# Reading a carbonic anhydrase surface, one replacement at a time

One aspartate stands out on this target. It sits in a strand otherwise made mostly of greasy residues, a single negative charge in an oily stretch, and a binder lying alongside has to deal with both. The target is a carbonic anhydrase from leotiomyceta, a group of fungi, and the sequence may be one domain of the full protein. Carbonic anhydrases interconvert carbon dioxide and bicarbonate.

Target sequence: MPKIFIDATVVRSCAGRITPQLENLMFLDHVLQISDVMIMHHTDCSAEIWKNDDVRRDLNQRAPEHNEKIEQLKLPGFDDLLQSVREDVQIVRDSPFIRKELADRTRGFVYDIKSGVVTPVE

The aspartate is D7. Around it run I4, F5, I6, A8, T9, V10 and V11, and a neighboring stretch from Q33 to H42 offers more strand edge. The binder is a 91-residue minibinder:

Starting design: SVIRFPSARVVDDDGNERYVNSSLDDVYTEGNYLFIAFIIDADDVDEVGVRLLSDDDIKATAYIENGIYYLVFDLSKDGESLGFLSANRLQ

Here is the predicted structure of the unmutated complex.
């Protein structure tokens, strides 16, 4: 009896952000031909608890000679959960290195950890 | 979390593999469960498995109902692992 497998790769990144995974997505799509991407951020994200400014302040205290590089770091924090998901989807869609078919099938979601509800974003 | 889905894979009784087209159809929750529905271009298959590639001990089950394929996660157990578990430990 033939059996079908749904294969999935679950990748965690800080705040669920796509940026640190974008090069991996390019590579794996070339190797495996990925059919869909689901980006999910949730309401109890520590990135909402911690502000990027707090992290930059700590880094400047530890390595003040690197202030300019610290200011240019792409830190994962966000102020608006829904907007963070929209940004990540748009990063995929704006990349010239992501197949258009895959970018079109990249969808964003918010998980409300208190209610247990997952809601599509746009 | 970023979840990536390659094409679905059909394995026959001899262990031979072929890949078939799949399309993510719907994502929703019911109770504590996250359902991810797929339309998969395969016939004569009445059993579905899942292969989950994750750094964590995330678990999923799969089943077929009315020609639609479902991947199901228990959010009461794996919800943090699907989200931002490691960042919470920095507190």

In the starting model, binder strand 1 (S1 to V11) runs between these two target stretches, trading backbone hydrogen bonds with both. Binder strand 5 (V48 to L53) lines up along I4 to V10. Two binder arginines, R9 and R51, form salt bridges with the target's D7.

Every verdict below condenses what a structure prediction model makes of the interface; none was measured in a lab. Each variant is compared with the parent, meaning the best design so far.

## 1. P6->V/D25->G/D44->N/L71->H

P6->V/D25->G/D44->N/L71->H likely makes the binder, relative to the parent, a much looser one. In the parent, P6 on strand 1 packs against the target's D7. The other three sit at the margins: D25 close to R107, D44 close to P2, and L71 near I6 and A8. With all four replaced, the model no longer settles on a placement for the binder. One possible factor is L71->H, which puts a more polar side chain beside greasy residues, but four changes arrive together and none can be singled out. The starting design remains the parent.

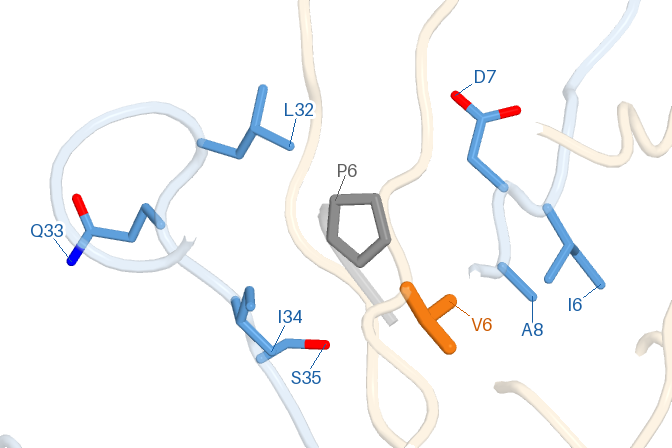
Close-up of P6->V laid onto the earlier design's pose, with the old side chain in gray, the new one in orange and target residues including D7, L32 and I34 in blue. Only one of the repeated predictions is pictured each time, with dashes for its possible hydrogen bonds; the discussion ignores those that don't recur across predictions.

## 2. R51->G

As a result of R51->G, predicted affinity drops sharply. R51 sits on strand 5, where its side chain packs against the target's D7 and forms a salt bridge with it, while its backbone pairs with I6 and A8. Glycine has no side chain to offer, and the modelled pose becomes uncertain. The likely reason is the lost positive charge, which leaves D7 with one arginine partner instead of two. The parent is unchanged.

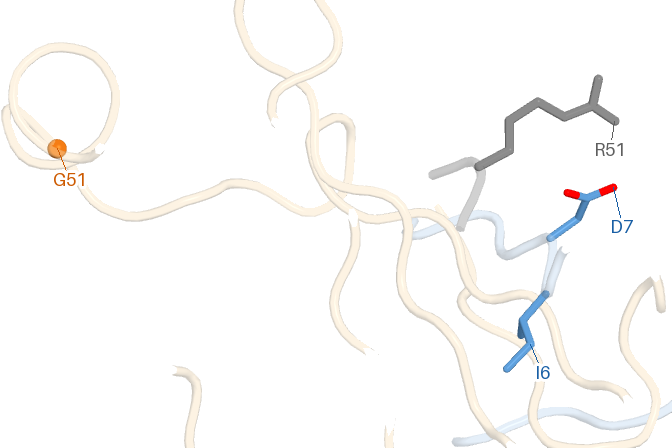
Close-up of R51->G laid onto the earlier design's pose, with the target's I6 and D7.

## 3. R9->V

The R9->V variant's predicted affinity for the target decreases. R9, on strand 1, is the other arginine bridging to D7; it also packs on F5 and shares backbone hydrogen bonds with it. Valine could still suit F5, but it carries no charge for D7, which probably explains the loss. The model is again unsure how the binder sits. This replacement is not carried forward.

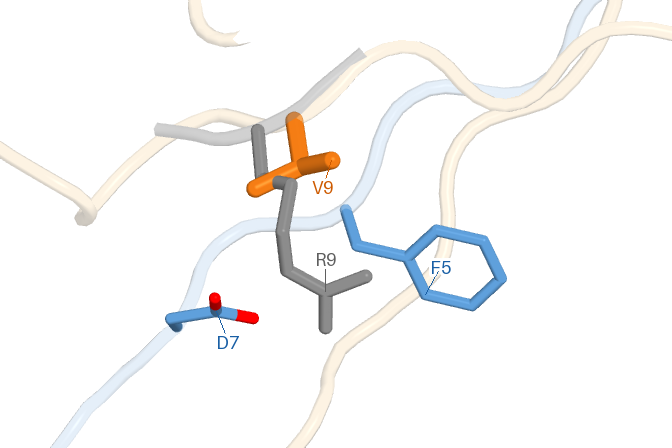
Close-up of R9->V, with the target's F5 and D7.

## 4. R4->K

Here's the takeaway for R4->K: predicted binding holds steady. R4 is a strand 1 residue that packs on the target's T9, V11, L25 and I34 and pairs with T9 through its backbone. Lysine keeps the positive charge but holds no lasting contact in the model. Binder residue L53 also loses its packing on T9 and its backbone pairing with V10. Those losses would suggest a weaker binder, so the contacts don't explain the steady result. The parent stays as it was.

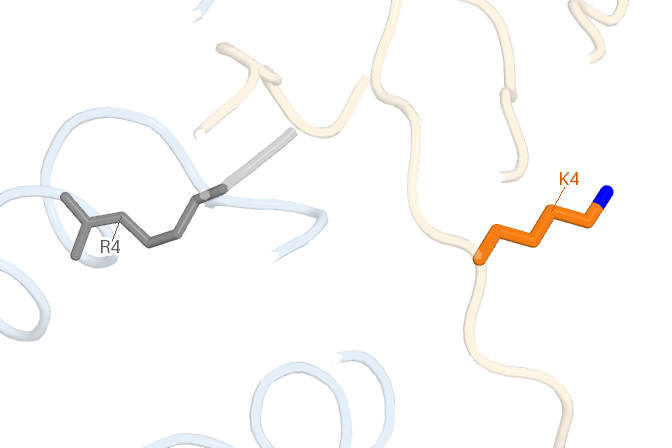
Close-up of R4->K with the old binder laid onto the new pose; no target residue is close enough to be drawn.

## 5. G31->K

Carrying G31->K, the binder is predicted to form an interaction with the target that matches the parent's. G31 lies in a loop at the edge of the interface, just within reach of the target's G116. The lysine finds no stable partner. Elsewhere, T29 picks up packing on Y111 while A8 lets go of I4. The new side chain probably points into solvent, costing little and adding little. The starting design is still the parent.

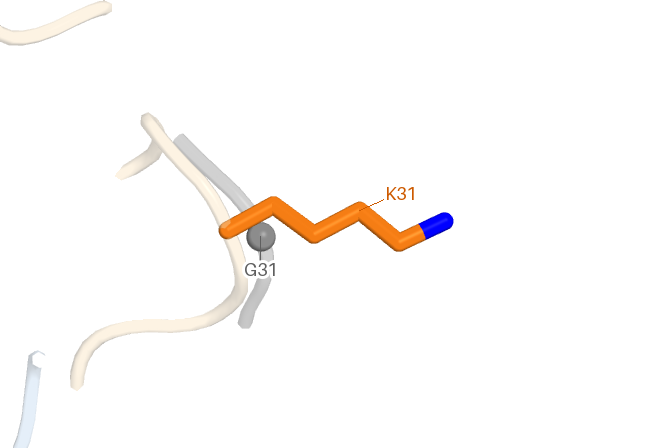
Close-up of G31->K with the old binder laid onto the new pose; no target residue is close enough to be drawn.

## 6. T29->I

T29->I likely makes the binder a looser one than the parent. T29 is on strand 3, where its side chain hydrogen-bonds to the backbone of the target's G116 and packs on V117 and V118. Isoleucine is greasy enough for the two valines, but its side chain cannot form a hydrogen bond. Losing that bond is the likeliest cost, and the modelled pose turns uncertain. Threonine stays in the parent.

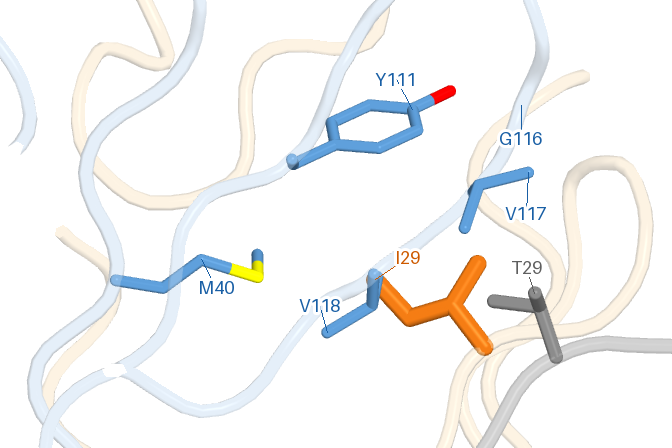
Close-up of T29->I laid onto the earlier design's pose, with target residues including Y111, G116, V117 and V118.

## 7. R51->W

As a result of R51->W, predicted affinity falls by a wide margin. This is the strand 5 position that faces D7, now given a large aromatic side chain in place of the arginine. Tryptophan has plenty of surface for packing but no positive charge, so the salt bridge to D7 cannot form. That fits the result for glycine at the same position: bulk does not appear to stand in for charge. The model finds no dependable placement, and the parent keeps R51.

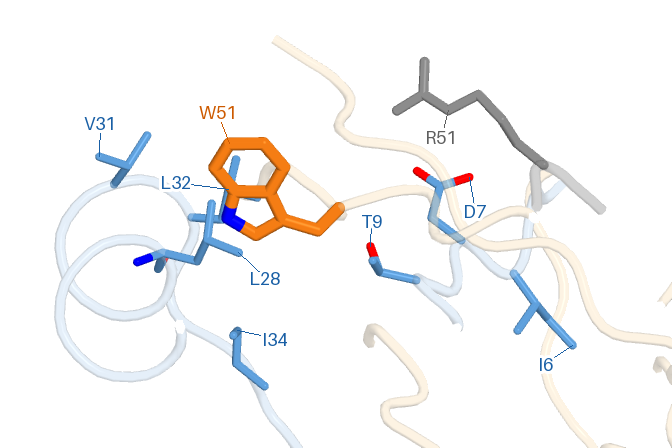
Close-up of R51->W laid onto the earlier design's pose, with target residues including I6, D7, T9 and L32.

## 8. V2->W/L24->Y/D46->L/D56->N

The V2->W/L24->Y/D46->L/D56->N variant's predicted affinity for the target decreases. In the parent, V2 on strand 1 packs on the target's I18 and pairs with V11 through its backbone. L24 on strand 3 packs on R107, and its backbone hydrogen-bonds to D36. In the loops, D46 sits near M1 and D56 forms a salt bridge with R12. Asparagine is neutral, so that last bridge is gone, which may contribute. The pose is no longer well defined, and nothing here separates the four effects. The parent carries on unaltered.

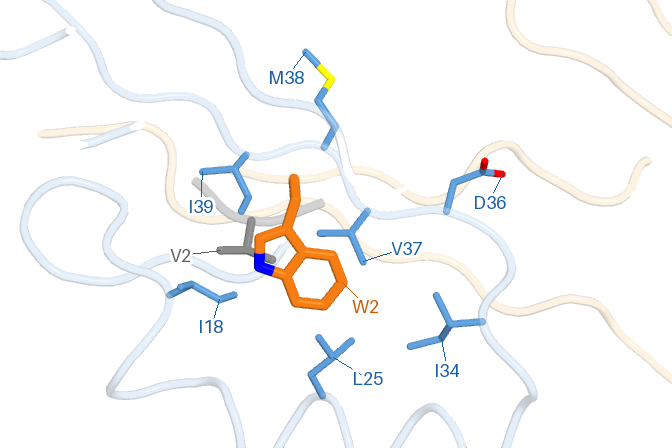
Close-up of V2->W, with target residues including I18, L25, I34 and M38.

## 9. I3->V/L24->Y/L53->Q/L75->W

Here's the takeaway for I3->V/L24->Y/L53->Q/L75->W: predicted binding deteriorates. I3 on strand 1 packs on the target's V10 and M38, L24 on strand 3 packs on R107, L53 on strand 5 packs on T9, and L75 on helix 1 packs on Y111. The model loses confidence in all of these placements. L53->Q swaps a greasy side chain for a polar one, a plausible weak point, though the combination hides which change matters. The parent does not change.

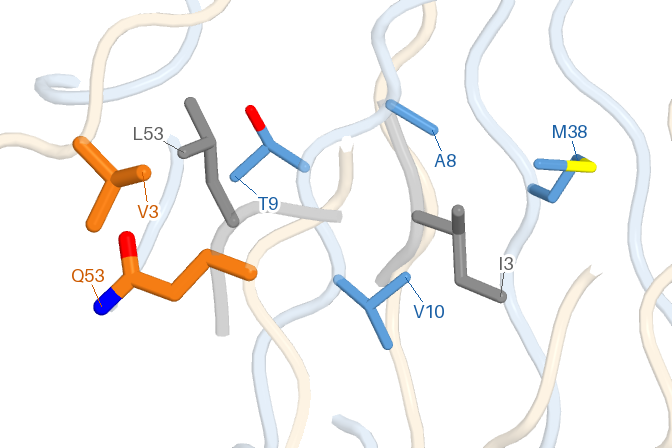
Close-up of L53->Q and I3->V, with the target's A8, T9, V10 and M38.

## 10. R4->F

Carrying R4->F, the binder is predicted to form an interaction with the target that is far stronger than the parent's. The strand 1 backbone keeps its pairing with T9, while the new side chain packs on V11, N24, L25, L28, I34 and V37. Most of those are greasy, so an uncharged aromatic ring probably suits them better than arginine did. Other contacts shift too: V27 gains V118, T29 trades V118 for Y111, and I36 gains M38, while L75 lets go of Y111 and F5 gives up one backbone hydrogen bond to S35. The variant with F4 becomes the parent.

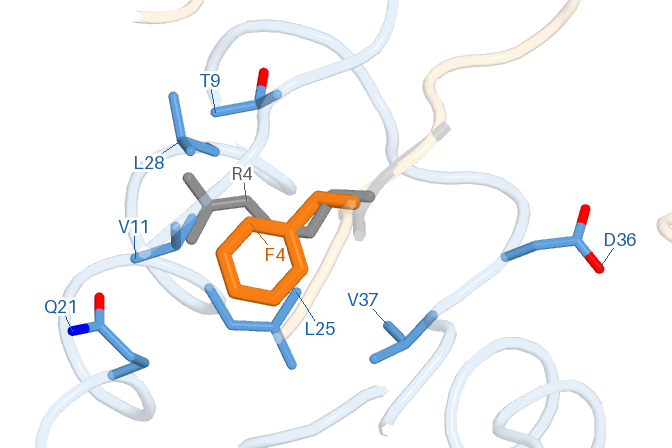
Close-up of R4->F, with target residues including T9, V11, L25, L28 and V37.

## 11. S22->W

S22->W likely makes the binder, relative to the new parent, a looser one. S22 begins strand 3, and its backbone hydrogen-bonds to the target's S35 and R105. With tryptophan there, both bonds vanish and only glancing contact with S35 and D36 remains. Some contacts are gained elsewhere: F4 packs on T9, F5 recovers a backbone bond to S35, and L75 returns to Y111. They don't make up the difference. The large side chain probably crowds a spot where the backbone needs to come close. Serine stays.

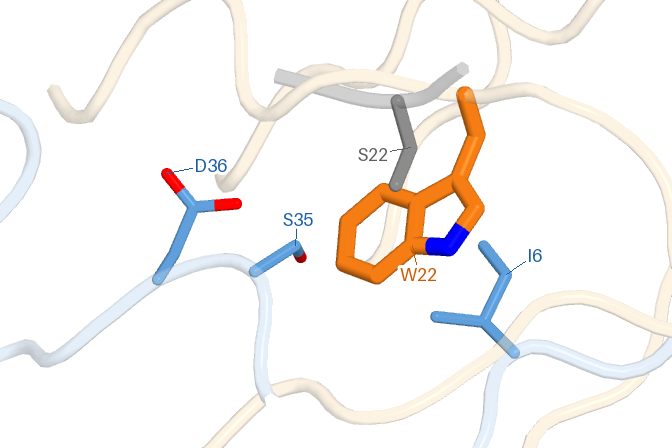
Close-up of S22->W, with the target's I6, S35 and D36.

## 12. D55->N

As a result of D55->N, predicted affinity holds. D55 is a loop residue that forms a salt bridge with the target's R12. Asparagine is similar in size but neutral, and it keeps no lasting contact. Since the prediction barely responds, this charge pair probably contributes little in this parent. The design with F4 remains the one to compare against.

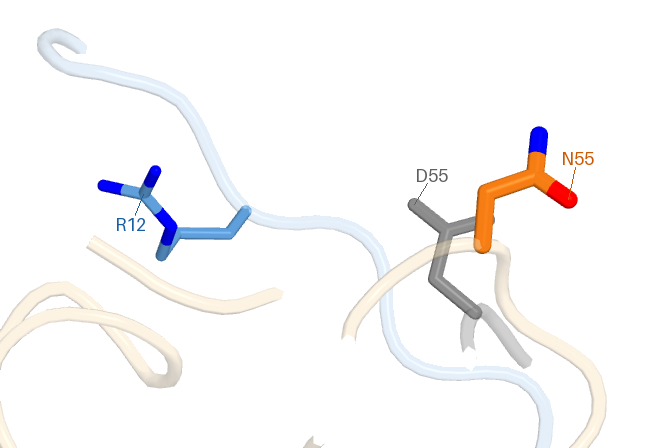
Close-up of D55->N, with the target's R12.

## 13. V2->H/T29->I/F38->Y/R51->W

The V2->H/T29->I/F38->Y/R51->W variant's predicted affinity for the target decreases steeply. In this parent, V2 packs on I18, T29 packs on Y111 and hydrogen-bonds to the G116 backbone, F38 on strand 4 packs on I6, and R51 bridges to D7. The pose becomes unreliable. T29->I and R51->W each weakened the earlier parent when tried alone, so the lost hydrogen bond and lost charge probably matter again here. What V2->H and F38->Y add is unknown. None of the four is kept.

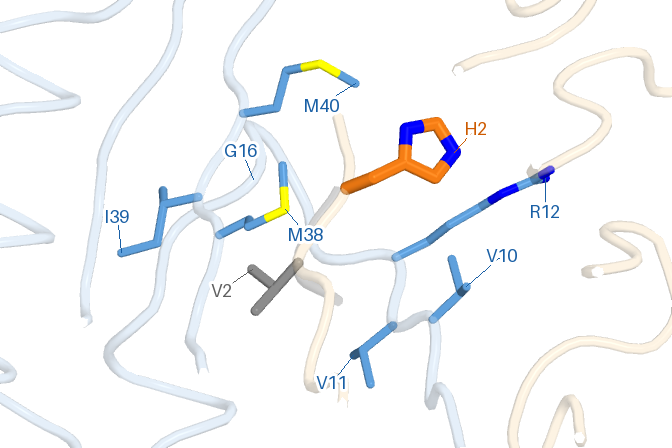
Close-up of V2->H, with target residues including V10, V11, G16 and M40.

## 14. P6->M

Here's the takeaway for P6->M: predicted binding improves greatly. In the parent, P6 packs on the target's D7, L32 and I34. Methionine packs on A8 instead, and its backbone now pairs with S35 and D36. Proline lacks the backbone N-H that other residues have, so removing it probably lets the strand pair more fully. F5 also gains packing on V11, S22 gains a hydrogen bond to D36, and L53 gains packing on L32. Valine also removed the proline in the first variant, but three other changes came with it, so that result says little about this position. M6 joins F4 in the parent.

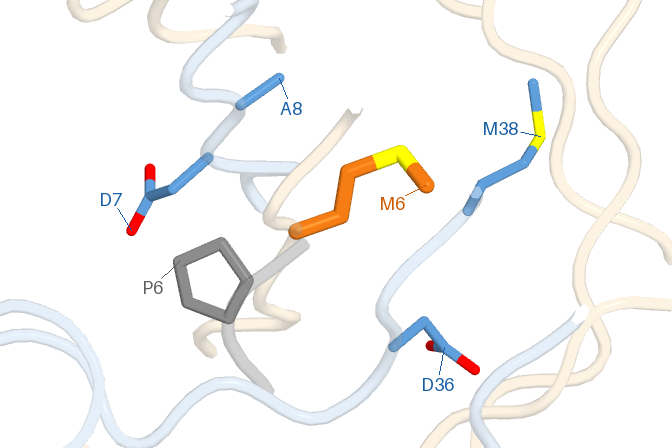
Close-up of P6->M with the old binder laid onto the new pose, showing the target's D7, A8, D36 and M38.

## 15. D78->N

Carrying D78->N, the binder is predicted to form an interaction with the target that matches the parent's. D78 is on helix 1 and has no lasting contact with the target, either as aspartate or as asparagine. Removing a negative charge here changes nothing the model registers, most simply because the residue stands apart from the interface. The parent keeps D78.

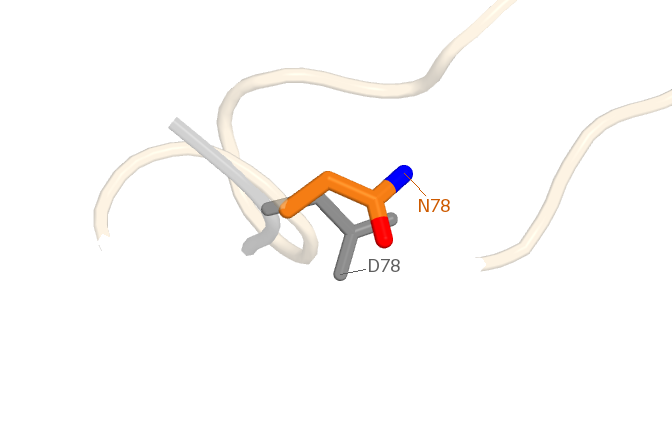
Close-up of D78->N; no target residue is close enough to be drawn.

## 16. L24->I/F38->K/E47->D/L52->I

L24->I/F38->K/E47->D/L52->I likely makes the binder a tighter one than the parent. On strand 3, I24 keeps its packing on M38, R107 and F109 and adds a backbone hydrogen bond to R107. On strand 4, K38 still packs on I6 and gains a salt bridge with D36. In its loop, D47 preserves the salt bridge to K3, and on strand 5, I52 stays lightly in touch with A8 and now V10. Elsewhere, M6 gains D36 and N21 gains R105, while L53 loses L32. The new charge pair at K38 is the clearest candidate for the gain, but the four changes were never separated. All four are carried forward.

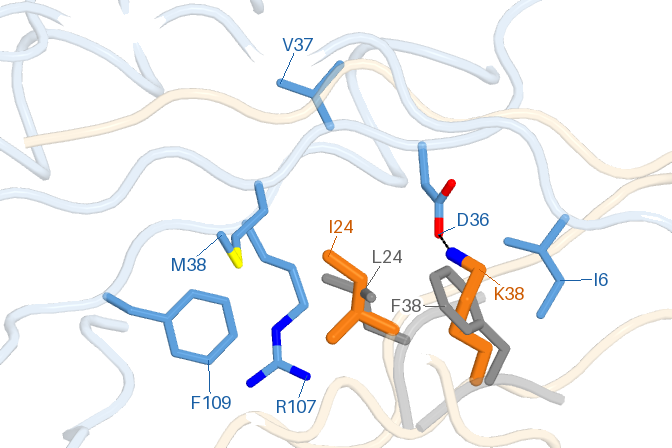
Close-up of L24->I and F38->K, with target residues including I6, D36, M38, R107 and F109.

The best design overall is this last variant. It combines R4->F, P6->M, L24->I, F38->K, E47->D and L52->I, and is predicted to bind far more strongly than the starting design.

Final design: SVIFFMSARVVDDDGNERYVNSSIDDVYTEGNYLFIAKIIDADDVDDVGVRILSDDDIKATAYIENGIYYLVFDLSKDGESLGFLSANRLQ

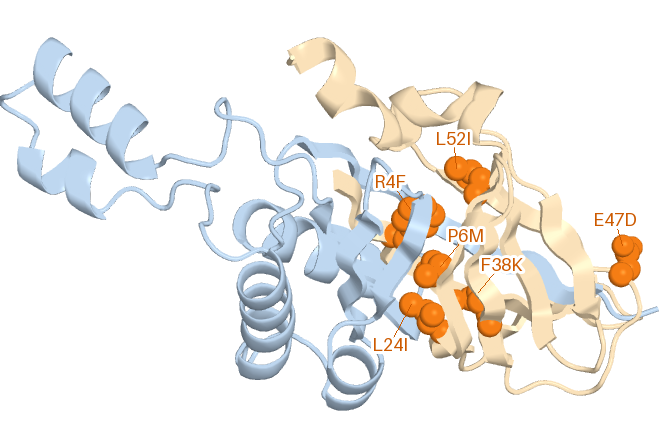
The whole final complex, with the target in pale blue, the binder in pale orange and the side chains that differ from the start as orange spheres.

## What this target wants from a binder

The predictions favor positive charge facing D7. R51 carries the firmest evidence, since both glycine and tryptophan weakened binding there, and R9 follows the same logic with a single test. Neutral replacements at either position are best avoided.

They also favor a greasy, aromatic front half of strand 1. Phenylalanine at position 4 helped greatly, while lysine gave nothing extra. In the final model the strand has slid by about one residue, so F5 now fills the patch made by V11, L25, L28, I34 and V37, while F4 packs on V10 and M38. The useful lesson is to supply aromatic side chains along this stretch, not to tie one ring to one spot. At position 6, methionine is favored over proline, probably because it frees the backbone to pair with S35 and D36.

On strand 3, the predictions favor a small residue at S22, where the backbone meets S35 and R105, and a side chain able to hydrogen-bond at T29, which reaches the backbone of G116. Tryptophan at the first and isoleucine at the second both weakened binding.

Other lessons are more tentative. Lysine at position 38, facing D36, and an acid at position 47, facing K3, both belong to the best design, but K38 arrived in a group and the acid at 47 was never removed. Changes at V2, I3, L24 and L53 appeared in losing groups, which leaves the individual positions unresolved. G31, D55 and D78 tolerated their single replacements, so the predictions give little reason to look for affinity there.